How does an antibody grip a patch made mostly of loops, where greasy side chains lie among exposed backbone groups and a few charges? It has to cover the hydrocarbon while giving a partner to each polar atom it takes out of water. That is the problem posed by our target, the small subunit of NADH-dependent nitrite reductase from Actinomycetes. Every structure and binding effect we discuss comes from computation, and none has been measured.

Here is the target: MTVLNDVQVWTTACAYDRLIPGRGVGVLLDDGTQAALFRLDDGSVHAVGNIDPFSGAAVLSRGIVGDRGGRATVQSPLLKQAFALDDGSCLDDPRVSVPVYQVRVTPEGEIQIAA

And here is the starting antibody Fv: VH: QVQLVQSGAEVKKPGSSVKVSCKASGGIISRLAISWVRQAPGQGLEWMGWIVQILDASNYAQKFQGRVIITADESSNTAYMELNSLKSEDTAVYYCAKAKEREDDGDYSTPGEPLDIWGQGTMVTVSS VL: DIVLTQTPLSLPVSLGDQASISCRSSQSIVFSNGDTLLHWYLQKPGQSPKLLIYKVSNRFSGVPDRFSGSGSGTDFTLKISRVEAEDLGVYFCSQASPKLQLTFGAGTKLELK

Folding the sequences together gives this model.
Amino acid sequence: MTVLNDVQVWTTACAYDRLIPGRGVGVLLDDGTQAALFRLDDGSVHAVGNIDPFSGAAVLSRGIVGDRGGRATVQSPLLKQAFALDDGSCLDDPRVSVPVYQVRVTPEGEIQIAA
Amino acid sequence: QVQLVQSGAEVKKPGSSVKVSCKASGGIISRLAISWVRQAPGQGLEWMGWIVQILDASNYAQKFQGRVIITADESSNTAYMELNSLKSEDTAVYYCAKAKEREDDGDYSTPGEPLDIWGQGTMVTVSS
Amino acid sequence: DIVLTQTPLSLPVSLGDQASISCRSSQSIVFSNGDTLLHWYLQKPGQSPKLLIYKVSNRFSGVPDRFSGSGSGTDFTLKISRVEAEDLGVYFCSQASPKLQLTFGAGTKLELK
Repeated sequence: MTVLNDVQVWTTACAYDRLIPGRGVGVLLDDGTQAALFRLDDGSVHAVGNIDPFSGAAVLSRGIVGDRGGRATVQSPLLKQAFALDDGSCLDDPRVSVPVYQVRVTPEGEIQIAA
Repeated sequence: QVQLVQSGAEVKKPGSSVKVSCKASGGIISRLAISWVRQAPGQGLEWMGWIVQILDASNYAQKFQGRVIITADESSNTAYMELNSLKSEDTAVYYCAKAKEREDDGDYSTPGEPLDIWGQGTMVTVSS
Repeated sequence: DIVLTQTPLSLPVSLGDQASISCRSSQSIVFSNGDTLLHWYLQKPGQSPKLLIYKVSNRFSGVPDRFSGSGSGTDFTLKISRVEAEDLGVYFCSQASPKLQLTFGAGTKLELK
């Protein structure tokens, strides 16, 4: 028997209804990681790393939400590279990605993020 | 049209701090990517850091990590550079400069774009 | 850290000469979006630096067409086709590729023979 000793820590970010579609918020996770949380027009929620790997600045929550080839994206506000919200890949450079975090909406209507 | 006017020269003792101001006119400081660059006498240019206040973003050269604090105050339209624990090697002219706006984004300037407007410089002398 | 190496450090000229200044980066400075954030500045004695060329080859507003920039990858060049007295001073290249961390070359002093 193999047991994985995983500790899943969920951080409450905000109420679902407070998150504006097409906009992001920064969330500080319990391990000090900064996440960028987005709500899309279809009601789905996504969380990625907030650090833009091309600038080193924690600004992706301030980016422009968009779409490329049917994939939802966030475009960095500094150098304009786009990251797919589904897998974190950079559409402008396939060697680069950002982390993607699990999200859930609780029965009470809160968005939670796990690293 | 943007102009950057810096505070006057300062003489400081080793171990003290200096805070140089950079007041913008013809533009809104919070939307400008402001870099600080220094030049020791007879030496080249040395980048210290930048701030883009509207993005809540800043970056510092590793050499100055822990000693430099770059801030901006939108109400006074002024950026500041504070350098702590001064040494004689910190004697230099300190410039503020703004990055040019990208052609495809007119709302704020972006660090990494060229520095198109420079302040007049502020001489800081550190002597014992 | 990316190092920019300028050569020569001193370039004596006669007025009317062509001048060529090299800036070499320690690694490629091309971003994925196609930008190469390599810029050139001139600092005349007693003055703040002034922008000449940005993103390798674009002349800034008011810069005479005798100035041209070229290069790719790690090797970049500033050329002055006919040096005038107002062109004398120190030329710096700069870059910002990794993490928008700016660095400058050590400078090239353009001076009369």

Numbering runs sequentially along each chain. Antibody residues carry the label VH or VL, and unlabelled residues belong to the target. The site comprises one loop stretch around F54 and S55, another running through P77, L78 and L79, the strand residues K80 and Q81, and R62 in a helix. Each round is compared with the parent sequence, the best design so far.

We begin with VH T110V, in CDR-H3, which is predicted to be tolerated, with no real gain. Threonine rests against L78, and valine, nearly the same shape with a methyl in place of the hydroxyl, does likewise. VH R102 also ends up near the like charge of K80. The starting design remains the parent sequence.

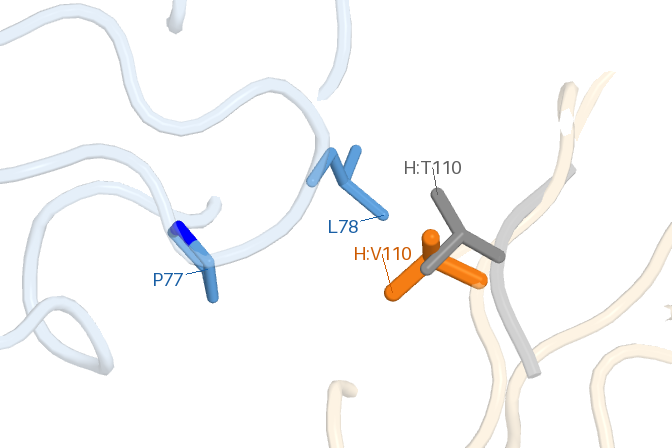
VH T110V beside target P77 and L78, with the old side chain in gray, the new one in orange and target residues in blue. Each close-up shows one of several predicted models, with close polar atoms joined by dashes; only those that persist from model to model count as bonds in the text.

Round two, VH D105I/VL S97D, is predicted to bind much worse. The CDR-H3 aspartate forms a salt bridge with K80, which isoleucine cannot do, while the CDR-L3 serine has no steady target contact. The variant cannot be placed reliably on the target, and either substitution could be responsible.

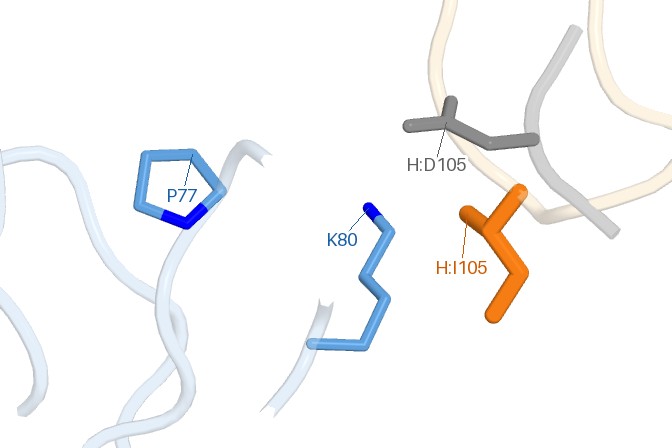
VH D105I near target P77 and K80, with the variant laid onto the earlier design's pose.

VL S32N/K99F is also predicted to be very damaging. In CDR-L1, VL S32 touches F54 and D93 and hydrogen-bonds to Q81. In CDR-L3, VL K99 hydrogen-bonds to the backbone of P53 and pairs its own backbone with that of F54. Larger side chains may disturb these polar contacts, but we have no dependable model of the complex to check.

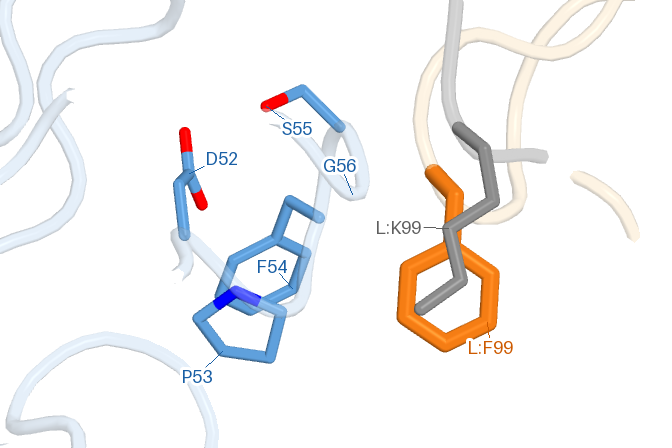
VL K99F with target D52, P53, F54, S55 and G56.

Next comes VH R102Y, for which the prediction is much worse binding. This CDR-H3 arginine lies against K80, and tyrosine leaves the binding mode uncertain. We might expect relief from removing a positive charge beside a lysine, so the contacts do not explain this result.

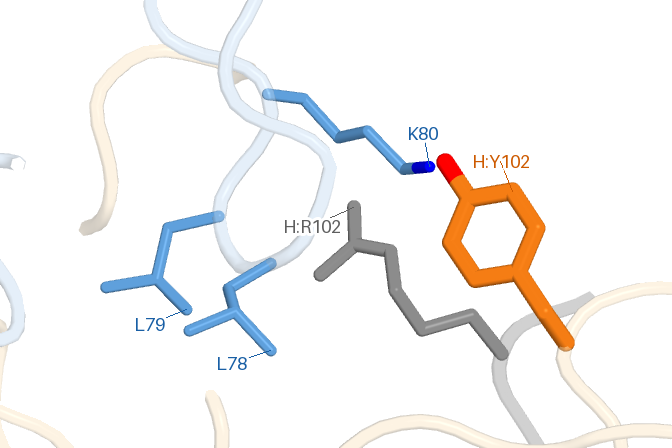
VH R102Y with target L78, L79 and K80.

VH L55I, in CDR-H2, is predicted to be severely damaging. Leucine nestles against R62, P77 and L78, whereas its isomer yields no convincing complex. Isoleucine branches closer to the backbone, which suggests that shape matters here beyond simple greasiness.

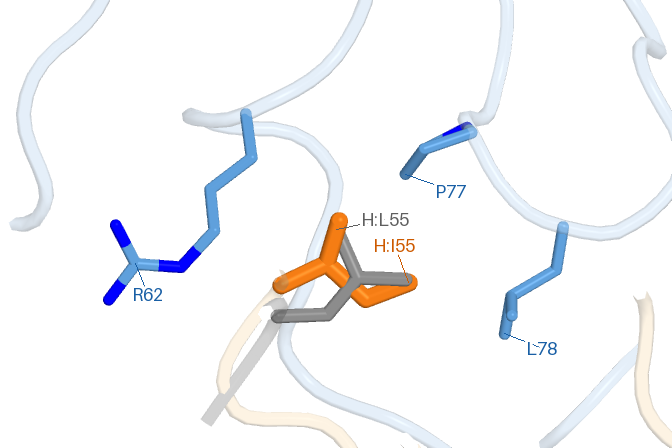
VH L55I with target R62, P77 and L78.

In round six, VH Y108F/VL N33G is predicted to bind worse. The CDR-H3 tyrosine hydrogen-bonds to the backbone of P77, and the CDR-L1 asparagine to that of L79. Both substitutions remove a polar group, plausibly leaving the target backbone without partners, though the variant's placement is too uncertain to say. None of the substitutions so far is carried forward.

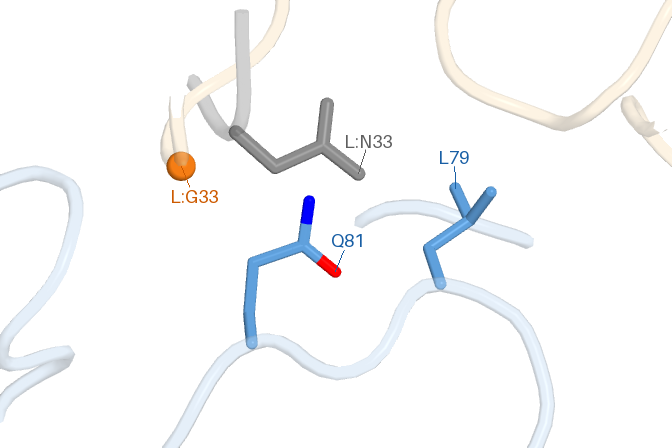
VL N33G with target L79 and Q81.

VH T110V/VL K99P is predicted to be advantageous. The valine only grazes L78 and L79, and the proline gives up the lysine's hydrogen bonds for light contact along P53 to G56. Around them, the interface rearranges. VH W50 meets S55, VL P98 meets F54, and VH D56 forms a salt bridge with R62. Meanwhile VH I54 loses its backbone hydrogen bond to R62, VH R102 leaves K80, and the VH D105 salt bridge opens.

Since the valine alone changes little, we can suspect the proline, perhaps through stiffening CDR-L3, although the two may cooperate. This variant becomes the parent sequence.

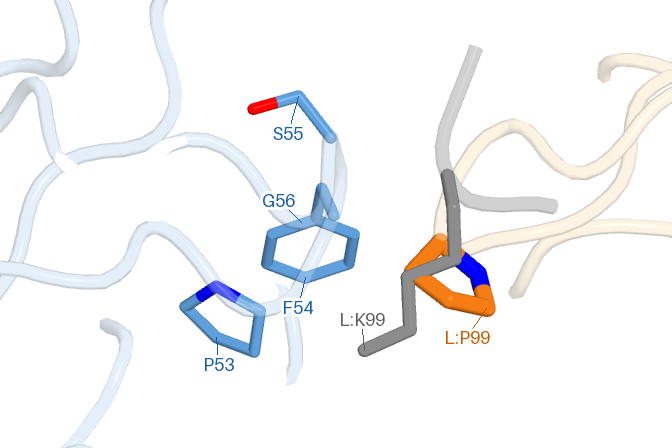
VL K99P along target P53, F54, S55 and G56.

With VH V110W, predicted binding is far worse. Valine sits lightly beside L78 and L79, and with tryptophan no trustworthy arrangement emerges. A site that accepts threonine or valine probably lacks room for an indole.

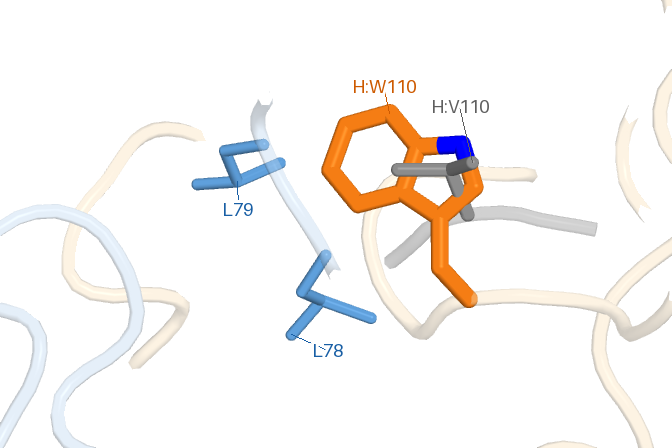
VH V110W with target L78 and L79.

Round nine, VH L55I/VL P99T, is predicted to be highly damaging, again without a reliable complex. In the parent sequence, VH L55 covers P77 and L78 and its backbone hydrogen-bonds to R62, while VL P99 skims the F54 loop. The isoleucine's earlier showing could account for the loss, so we learn little about the threonine.

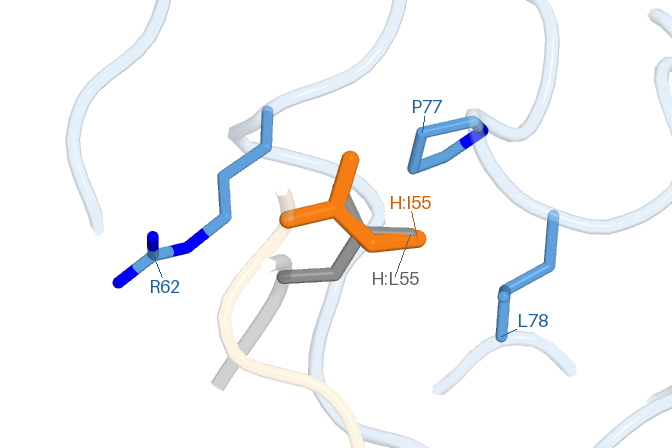
VH L55I, in the round-nine variant, with target R62, P77 and L78.

VH S58Y/VL A96G is predicted to bind better. In CDR-H2, the serine brushes A57 and the tyrosine brushes both G56 and A57. VL position 96, in CDR-L3, has no steady target contact as either residue, and VH P111 loses its contact with L78. These small shifts do not explain the gain, and we cannot divide the credit. Both substitutions enter the parent sequence.

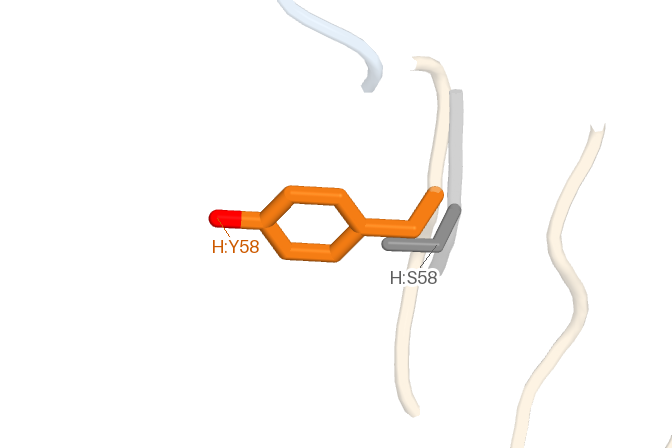
VH S58Y, with no target residue close enough to be drawn.

For VL P98L/L100F, the predicted damage is large. These CDR-L3 residues span the two target loops, with proline against F54 and L79 and leucine against S55 and L79. The variant has no well-defined position on the target. Added bulk or lost rigidity could each be the cause.

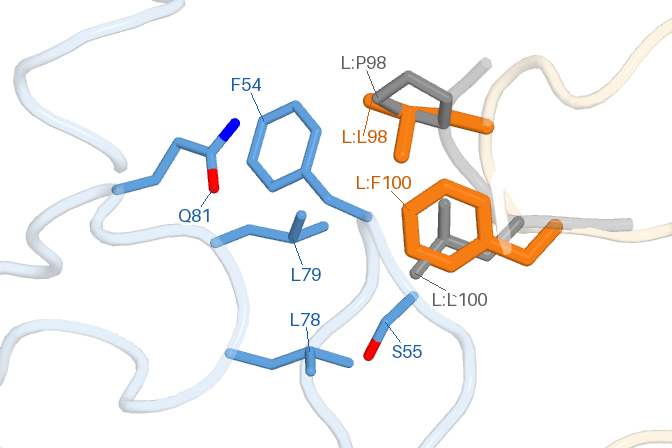
VL P98L/L100F with target F54, S55, L78, L79 and Q81.

VH I54Y/Y58P, both in CDR-H2, is predicted to bind far worse. The new tyrosine extends isoleucine's faint contact with R62 to P77 and L78, while the proline loses touch with G56 and A57. VH L55 picks up V59 and VH P111 regains L78, but the VH D56 salt bridge and the VH Y108 hydrogen bond disappear. The added packing seems a poor exchange for those polar links.

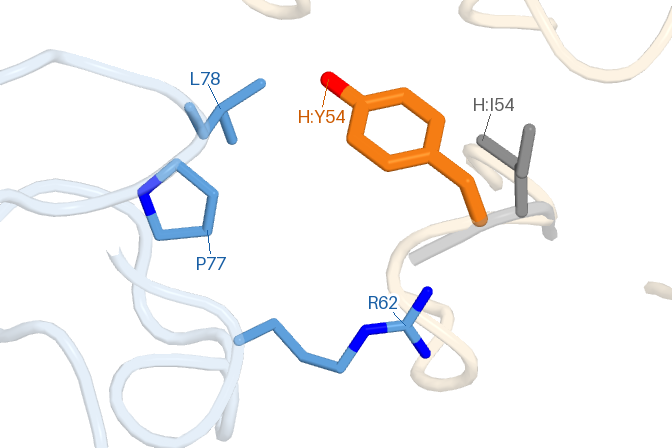
VH I54Y with target R62, P77 and L78.

Round thirteen, VH Y58V/VL F31I, is predicted to be damaging. Valine keeps only a glancing contact with A57, and in CDR-L1 isoleucine loses phenylalanine's slight touch on Q81. Either aromatic ring may matter. Notice that the salt bridge from VH D105 to K80 returns without rescuing the design.

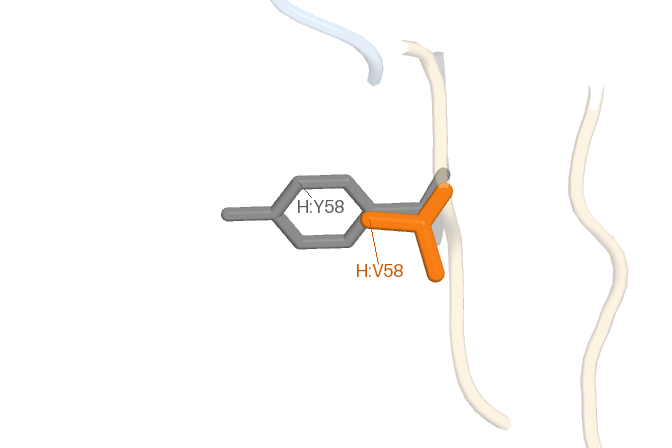
VH Y58V, with no target residue near enough to appear.

VH Y108E is predicted to be tolerated, leaving us about level. The hydrogen bond to the P77 backbone gives way to a salt bridge with K80, so one polar contact apparently compensates for another. The parent sequence keeps its tyrosine.

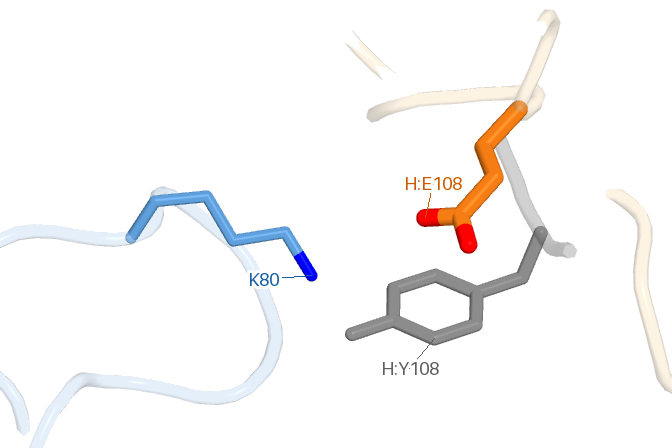
VH Y108E and target K80, with the old binder laid onto the new pose.

On its own, VL P98G is predicted to be strongly damaging. Proline lies against F54 and L79, whereas glycine scarcely reaches F54, and a new backbone hydrogen bond between VL L100 and F54 does not make up the difference. The ring probably supplies both nonpolar surface and loop rigidity.

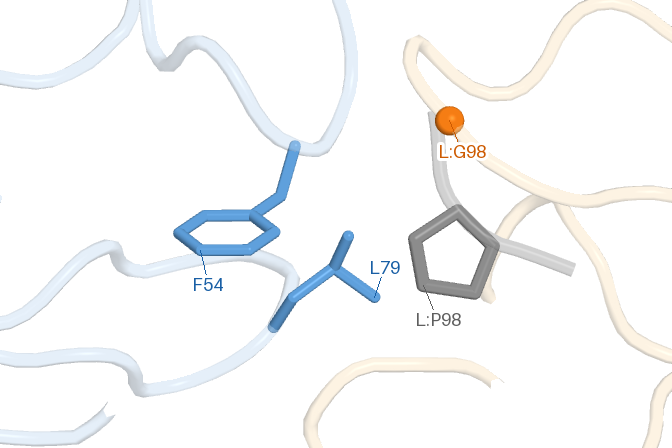
VL P98G with target F54 and L79.

VH G112L, in CDR-H3, is predicted to be advantageous. Glycine makes no steady target contact, but leucine reaches L79, and VH V110 now settles against L79 too. Burying more of that hydrophobic side chain is the likely benefit. The substitution joins the parent sequence.

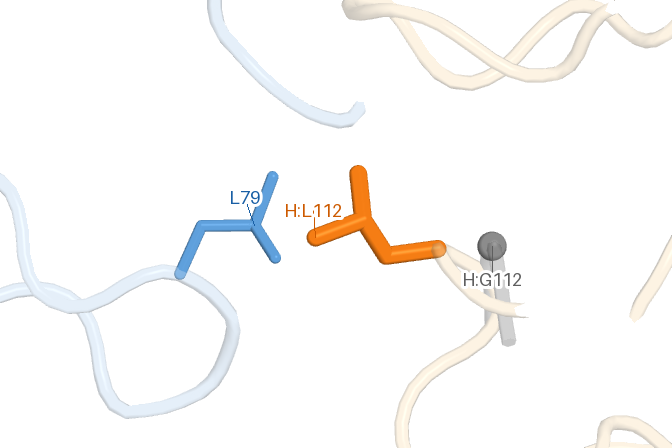
VH G112L beside target L79.

VH L55F/VL P98R is predicted to bind much worse. Phenylalanine still covers P77 and L78 but lacks leucine's backbone hydrogen bond to R62, and arginine, like proline, contacts F54. New contacts join VH V52 to L78, VH Y108 to K80 and VL S32 to F54, while VH N59 leaves G56. Both positions have already proved sensitive, so we cannot single one out.

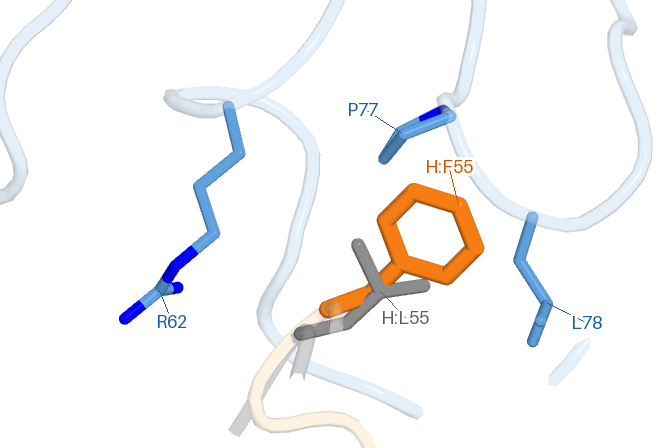
VH L55F with target R62, P77 and L78.

The best design overall is therefore the one from round sixteen, carrying VH S58Y/T110V/G112L and VL A96G/K99P. It is predicted to bind far better than the start, with moderate confidence in the modelled interface.

Its sequence is: VH: QVQLVQSGAEVKKPGSSVKVSCKASGGIISRLAISWVRQAPGQGLEWMGWIVQILDAYNYAQKFQGRVIITADESSNTAYMELNSLKSEDTAVYYCAKAKEREDDGDYSVPLEPLDIWGQGTMVTVSS VL: DIVLTQTPLSLPVSLGDQASISCRSSQSIVFSNGDTLLHWYLQKPGQSPKLLIYKVSNRFSGVPDRFSGSGSGTDFTLKISRVEAEDLGVYFCSQGSPPLQLTFGAGTKLELK

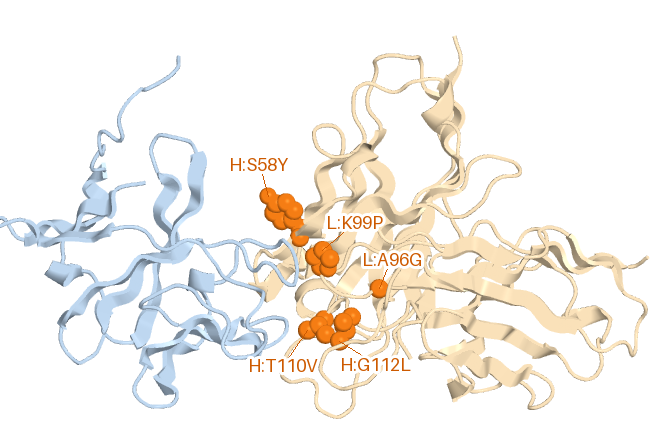
The whole final complex, with the target in pale blue, the binder in pale orange and side chains that differ from the start as orange spheres.

So what does this target want? The predictions favor closely fitted nonpolar cover for P77, L78 and L79: leucine at VH 55, VH 112 and VL 100, a compact residue such as valine at VH 110, and VH W50 across S55 and L78. Along the F54 loop they favor proline at VL 98, and probably at VL 99. The polar groups have partners too, with VH D56 pairing with R62, VH N59 reaching the S55 backbone, and VH 108 offering either tyrosine to the P77 backbone or glutamate to K80. Tyrosine at VH 58 and glycine at VL 96 are favored as a pair, for reasons that remain unclear.

The predictions argue against isoleucine at VH 55, tryptophan at VH 110, glycine at VL 98 and, at least in the starting design, tyrosine at VH 102. More broadly, they favor adding hydrophobic surface where there is room, as beside L79, over enlarging side chains that already fit.